The starting design is a 65-residue minibinder that lays its β-sheet against a Type VII secretion protein from Streptococcus, possibly a single domain of that protein.

Target sequence: MKIITVGIKWREQIYDLKLPTQVSFKRVKELICESFSMMNQELPSHFDLQVTNKSIVFYDDDQIADFPLGNGDQLEIVGRKK

Starting binder sequence: MELVLEEEEEEVNRTTPSGDIVLRSARRRRAIIDGYLVQTLTLYYEQRGKPPFPVEIKFRLRRVQ

Modelled complex:
Amino acid sequence: MKIITVGIKWREQIYDLKLPTQVSFKRVKELICESFSMMNQELPSHFDLQVTNKSIVFYDDDQIADFPLGNGDQLEIVGRKK
Amino acid sequence: MELVLEEEEEEVNRTTPSGDIVLRSARRRRAIIDGYLVQTLTLYYEQRGKPPFPVEIKFRLRRVQ
């Protein structure tokens, strides 16, 4: 199982997230939500993730392993919009 | 330099909403690393029919003087 470490930006903090790549993008969002809950950190009830250092756009059913997302890449949590 | 201030592990045993993945346990560690108070949370997940896997989140809480 391949594991990558990415940066997650939320507000003024950067979190280092280590996760397996054989998961869907939807799964990644669930893992983030669970992790922040366990840290007693508030997230919007709905949020998105945007890759900020590469031109990668994920849909929920996309598998992370199928995209060129790797160690040291950066994502940002974007609050509820719509 | 690392100075561990706190480390706790607890059983959780909660199934995630979207699948048959179970969060078995969580480990939280607080330490001073390179002049920062750092928290590391490790979540241990199990999936049916697949190897178990950890998810780790680490972030700096504040600089320590």

All structures here are predicted, and every effect on binding is a computed judgment of the modelled interface, not a measurement.

The binder's fifth strand pairs with a target strand, with E56, K58 and R60 hydrogen-bonding through their backbones to target K18, D16 and Q13. Side chains from this strand and the fourth (F53, V55, I57, F59, L41, L43 and Y45) cover a largely nonpolar patch that includes target Y15, P20, L31, S35, F36, M38 and M39. Binder R14, T16, S18, I21 and L23 meet the charged side of the target's helix at R27, E30 and E34. Each step changes the parent, the best design up to that point, and is compared with it.

The first step, T16R/E56L, is expected to reduce affinity sharply. Binder T16 hydrogen-bonds to target R27 in the parent, and E56 pairs with target K18. An arginine may be repelled by R27, and leucine removes an acid from beside a lysine, but the variant has no reliable pose in which to check either idea.

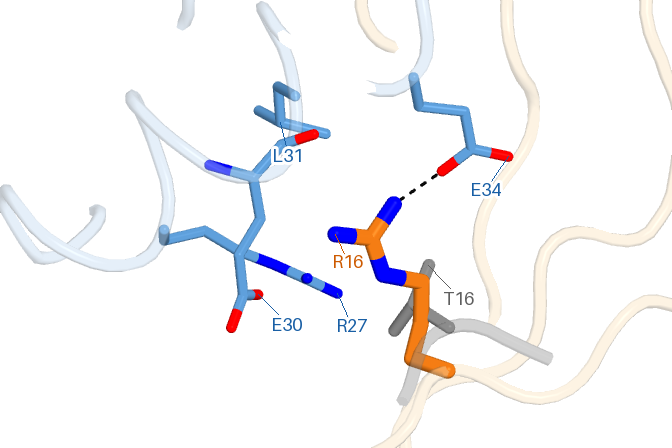
T16R near target R27, E30, L31 and E34, with the old side chain in gray, the new one in orange and target residues in blue. Dashes in these pictures mark polar contacts in a single prediction; the discussion ignores those that don't recur across predictions.

L23S/Y45H/K58N is also expected to reduce affinity greatly, and the model cannot place the binder with confidence. In the parent, L23 rests on target E34, Y45 covers target L31, and K58 pairs with target D16. Smaller, more polar residues at 23 and 45 plausibly leave the helix less well covered, though the changes cannot be separated.

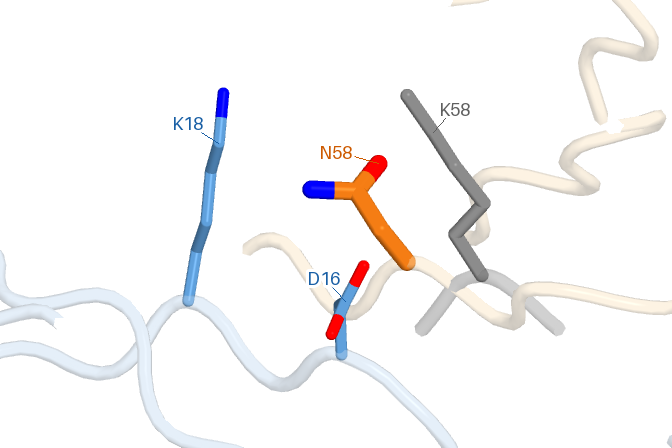
K58N with target D16 and K18.

With E6A/Q39E/F59R, affinity is expected to be greatly enhanced. On the fifth strand, R59 keeps the phenylalanine's contacts with target Y15 and M39 and also reaches target Q41. Arginine may suit this spot because its long stem can pack while its charged tip stays in water. Binder E39 settles against target M39, which the glutamine only grazed, and position 6 has no lasting contact in either form. Elsewhere, binder R28 gains a hydrogen bond to the backbone of target M38, while T16 loses its bond to target R27. No single change can take the credit, and all three enter the new parent.

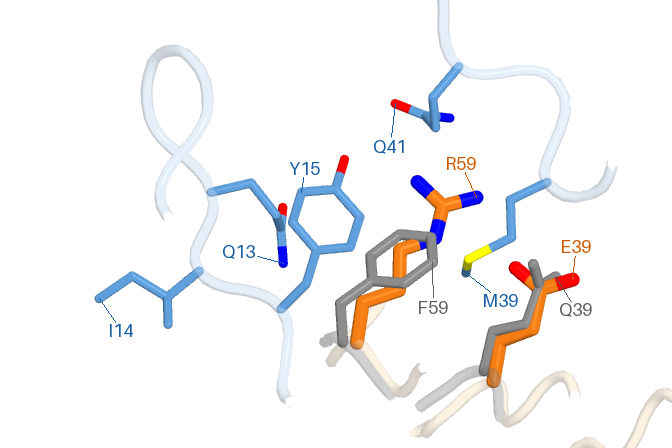
F59R and Q39E among target Q13, I14, Y15, M39 and Q41.

A large reduction in affinity is expected from R28F/K58T/R60A. Phenylalanine cannot donate the hydrogen bond that R28 makes to target M38, and it finds no stable contact instead. T58 preserves the pairing with target D16, but A60 loses the backbone bond to target Q13. Binder E39 also leaves target M39. A new salt bridge from E56 to target K18 and a hydrogen bond from R59 to target Y15 evidently do not compensate.

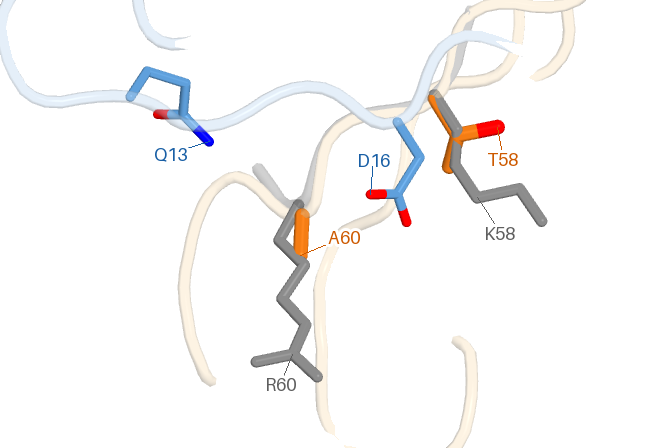
K58T and R60A beside target Q13 and D16.

R14F/S18W/Y45V is expected to reduce affinity. F14 still lies against target E34 but cannot form the arginine's salt bridge. The loop residue W18 gives up the serine's hydrogen bond to target E30 and merely brushes target R27, while the short V45 hardly reaches target L31. Some packing appears elsewhere, including binder L23 on target L31, but the fourth strand loosens from target S35 and M39. Trading matched polar contacts for bulk seems a poor exchange here.

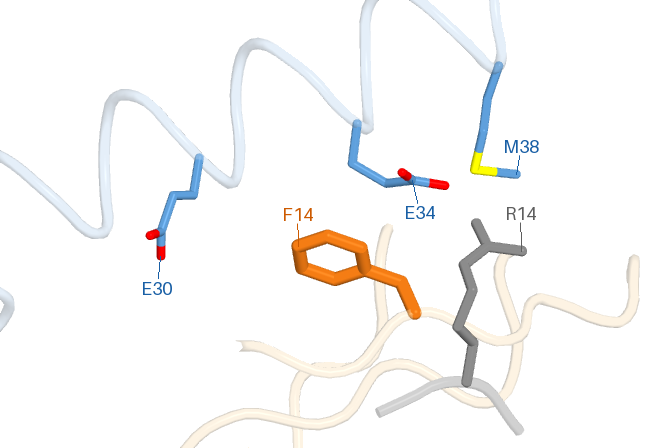
R14F with target E30, E34 and M38.

Next comes R28I/R59F, which is expected to reduce affinity severely and yields no dependable pose. It removes the side chain that bonds to the backbone of target M38 and restores the original phenylalanine beside target Y15 and M39. The result fits a role for either arginine without showing which matters more.

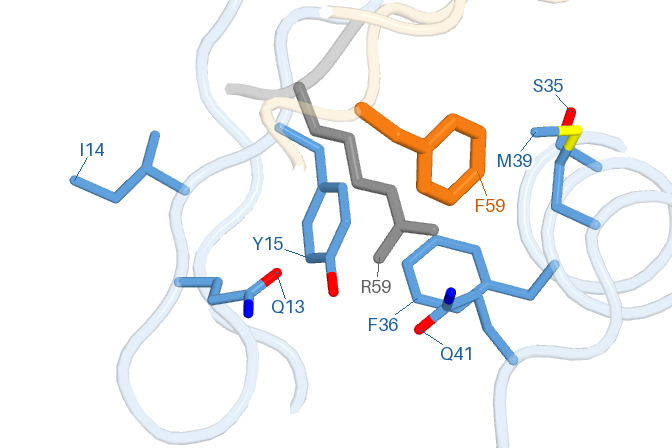
R59F amid target Q13, I14, Y15, S35, F36, M39 and Q41.

For V12Y/F53W/V55D, the expectation is again a steep reduction in affinity, with the binder's placement left uncertain. In the parent, V12 only skims target M38, F53 sits on target M1 and P20, and V55 sits on target L31. Burying an aspartate against leucine would be costly, and aspartate is also a poor strand former. That makes V55D a likely cause, although the larger rings at 12 and 53 could contribute.

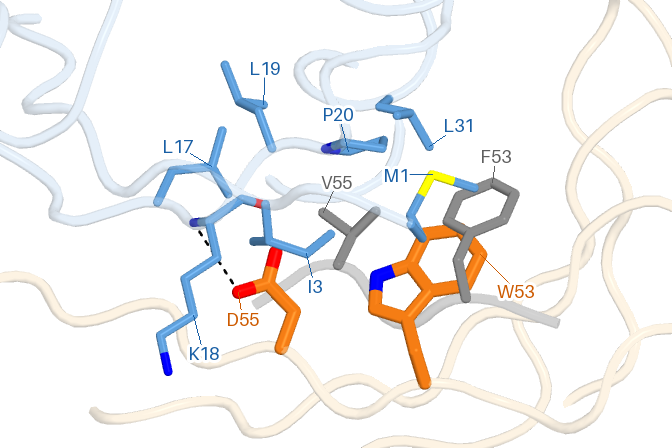
V55D and F53W with target M1, I3, L17, K18, L19, P20 and L31.

E56F, made alone, is expected to reduce affinity greatly. The backbone bond to target K18 survives, the new ring lies along that lysine, and binder I57 picks up target L17. However, binder E39 and L41 both lose contact with target M39. The glutamate may supply a useful attraction to K18 that a ring cannot replace, so added packing is no guarantee of a better design.

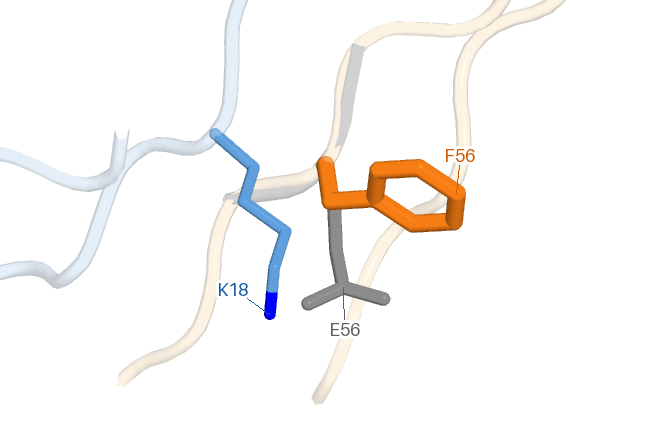
E56F next to target K18.

S25K is expected to leave affinity essentially unchanged. Neither serine nor lysine at this third-strand position holds a contact with the target, and the parent stays as it is.

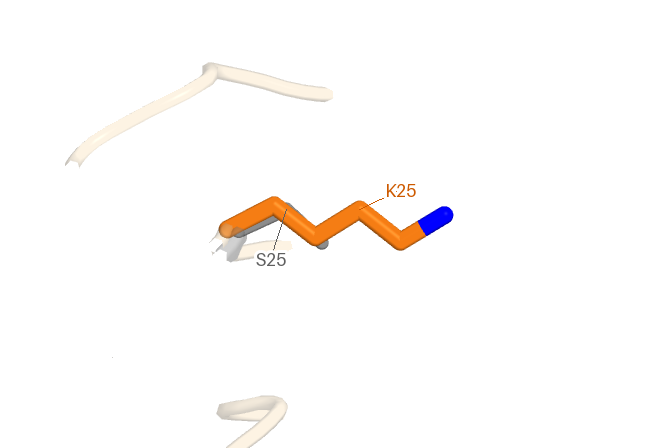
S25K, with no target residue near enough to draw.

The pair M1S/S25K is expected to enhance affinity. Neither the binder's N-terminal residue nor position 25 engages the target, before or after. Yet the loop gains contacts, with binder T16 now hydrogen-bonding to target E30 and both T16 and P17 resting against it. Since S25K alone was neutral, the gain points to M1S or to the combination, and the contacts do not explain how it arises. Both changes are carried forward.

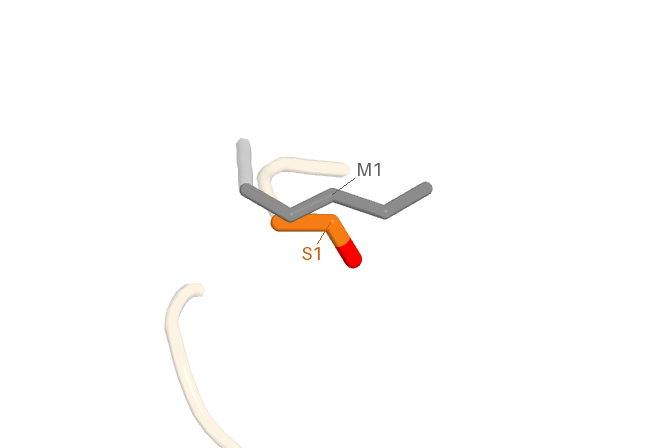
The binder's M1S, which has no target residue within drawing range.

E39R/L43K/K58R is expected to reduce affinity heavily, and no convincing complex emerges. In this parent, E39 only just meets target M39, K58 pairs with target D16, and L43 nestles among target E34, S35 and M38. Lysine at 43 could in principle pair with E34, but burying its charge in the leucine's place may cost more. The charge reversal at 39 and the arginine at 58 are not tested separately.

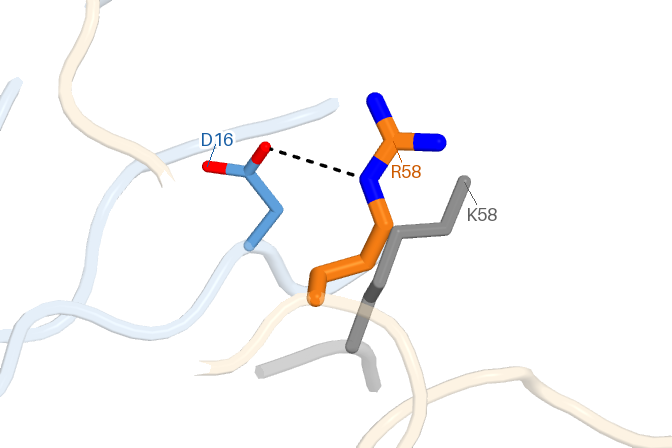
K58R beside target D16.

Affinity is expected to be much reduced by T16R/I21D/L23H. R16 gives up the threonine's hold on target E30 and puts a positive charge close to target R27, the repulsion suspected in the first step. D21 and H23 lose the packing on target R27 and E34, and binder P17 and S18 come away from target E30. The loop thus largely lets go of the helix, which a new salt bridge from binder R24 to target E34 does not offset.

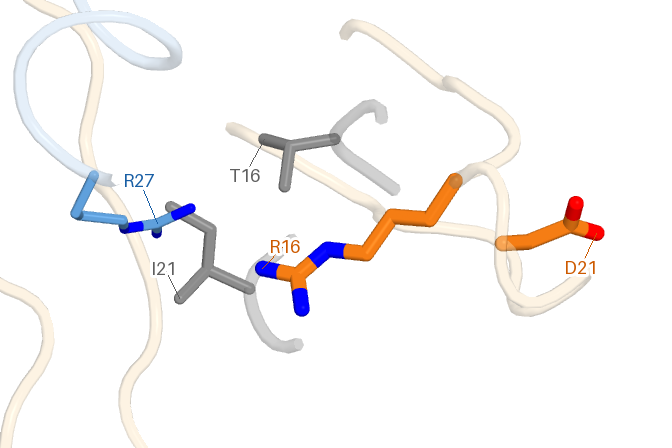
T16R and I21D near target R27, with the old binder superimposed on the new pose.

L41Q/F53T/R59N is expected to bring a large reduction in affinity, with no trustworthy pose to inspect. The parent's L41 covers target S35, M38 and M39, its F53 covers target M1 and P20, and its R59 lies along target Y15, M39 and Q41. Each replacement offers less nonpolar surface, which probably weakens packing across the patch.

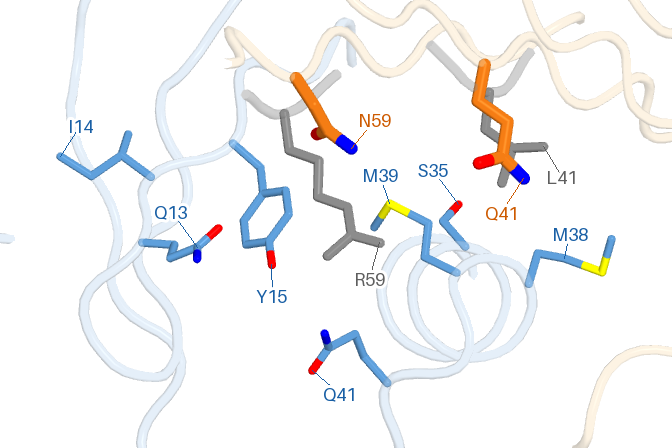
R59N and L41Q with target Q13, I14, Y15, S35, M38, M39 and Q41.

With L23S/L43Y, affinity is expected to be strongly reduced. Y43 makes new hydrogen bonds to target S35 and the backbone of target L31, and still lies on S35 and M38. But neither it nor S23 keeps the leucines' contact with target E34. Binder T16 and V22 move onto that glutamate, and T16 and P17 leave target E30. The new bonds apparently do not pay for this rearrangement.

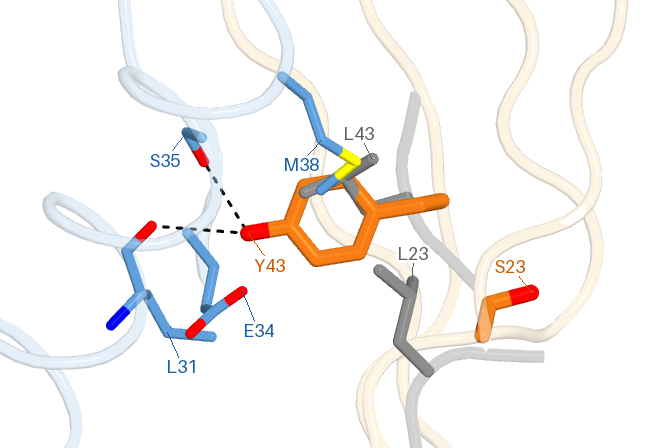
L43Y and L23S against target L31, E34, S35 and M38.

I21Y/L43M is expected to reduce affinity. Y21 rests on target R27 as the isoleucine did, whereas M43 retains target S35 but loses E34 and M38. The salt bridge from binder R14 to target E34 also goes, along with the hold of T16 on target E30. Branched leucine may fill this site better than flexible methionine, although the tyrosine could share responsibility.

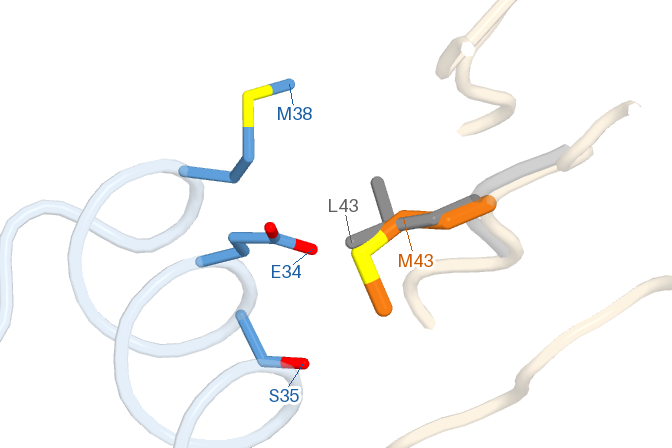
L43M with target E34, S35 and M38.

A large reduction in affinity is the expectation for I21E/L41Y/Q47W. E21 adds a salt bridge to target R27, and the loop residue W47 finds target V23. Y41 stays on target M38 and M39 but loses S35, while binder T16 and P17 detach from target E30. The larger rings may shift how the binder sits, and the well-matched charge pair does not rescue it.

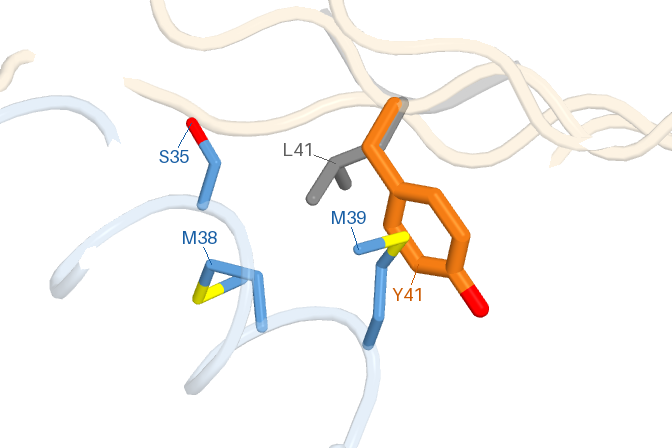
L41Y beside target S35, M38 and M39.

L23V/A26L/K58R is likewise expected to reduce affinity substantially. The binder's shorter V23 no longer reaches target E34 and only grazes M38, and L26 makes no lasting contact where alanine was marginal. R58 keeps the backbone pairing with target D16. Binder T16 gains contact with target E34 as P17 leaves E30. Losing the reach of L23 is a plausible cause, but these modest shifts do not fully explain so large a drop.

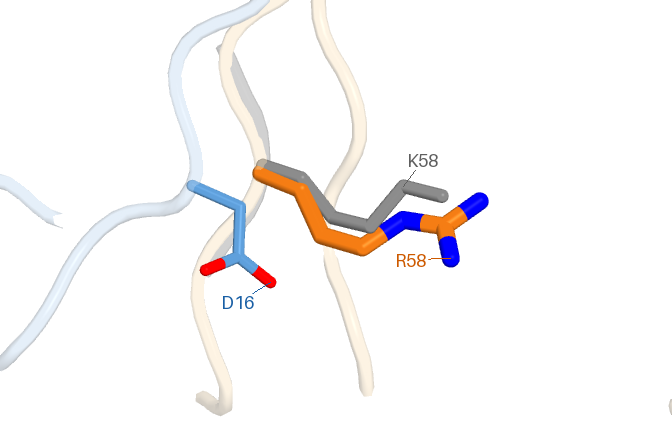
K58R and target D16.

T16L, on its own, is expected to enhance affinity. The threonine's hydrogen bond to target E30 disappears, and leucine lies across both E30 and E34. Glutamates have nonpolar stems, and leucine can probably cover them without bringing a charge near target R27, as arginine did. Binder L23 also gains contact with target M38, while L41 loses target S35 and M39. The change is kept.

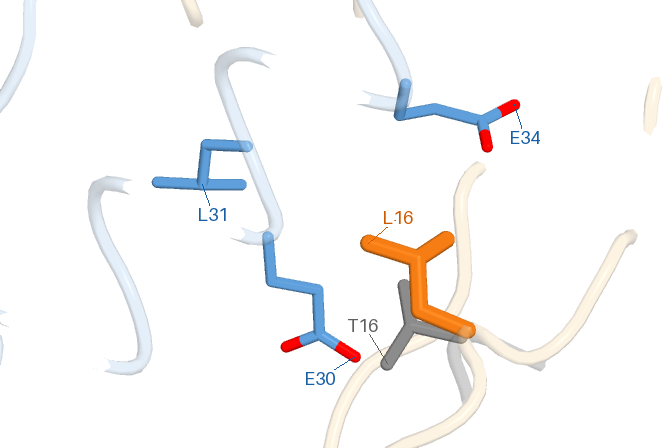
T16L with target E30, L31 and E34.

This last design is the best overall and differs from the start by M1S/E6A/T16L/S25K/Q39E/F59R. Its interface is modelled with confidence, and its affinity is expected to be greatly enhanced over the starting design's.

Final binder sequence: SELVLAEEEEEVNRTLPSGDIVLRKARRRRAIIDGYLVETLTLYYEQRGKPPFPVEIKRRLRRVQ

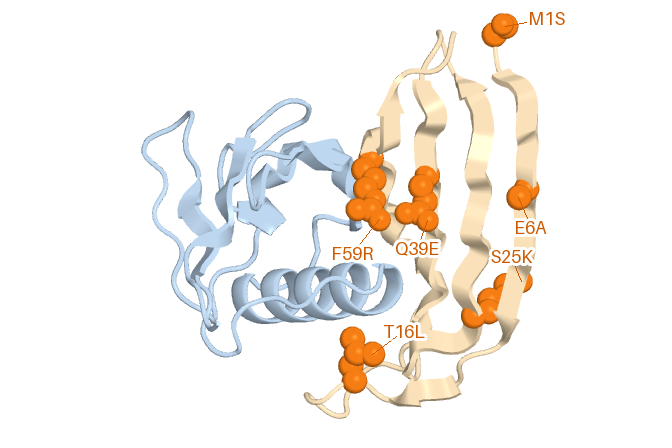
The final complex, with the target in pale blue, the binder in pale orange and the side chains that differ from the start as orange spheres.

Against this target, the predictions favor a binder strand that pairs with target Q13, D16 and K18, with glutamate at binder position 56 beside the lysine. They favor nonpolar packing next to that strand: binder F53, V55 and Y45 around target L31, I57 against target Y15, S35, F36 and M39, and L41 and L43 at target M38. Arginines at binder 28 and 59 belong to the favored arrangement, bonding to the backbone of target M38 and lying on target Y15, respectively.

On the charged side of the helix, the favored design combines packing with matched polar groups. Binder L16, I21 and L23 cover the stems of target E30, R27 and E34, while R14 pairs with target E34, S18 with target E30 and D20 with target R27.

The predictions disfavor arginine at binder 16, an aromatic ring in place of E56, shorter or polar replacements for L23, and charged, polar or bulkier residues in the nonpolar center. Most of these preferences come from grouped changes, and only T16L and E56F isolate an effect at a contacting position. Across the steps, a new hydrogen bond or salt bridge tends not to help when existing packing is lost with it.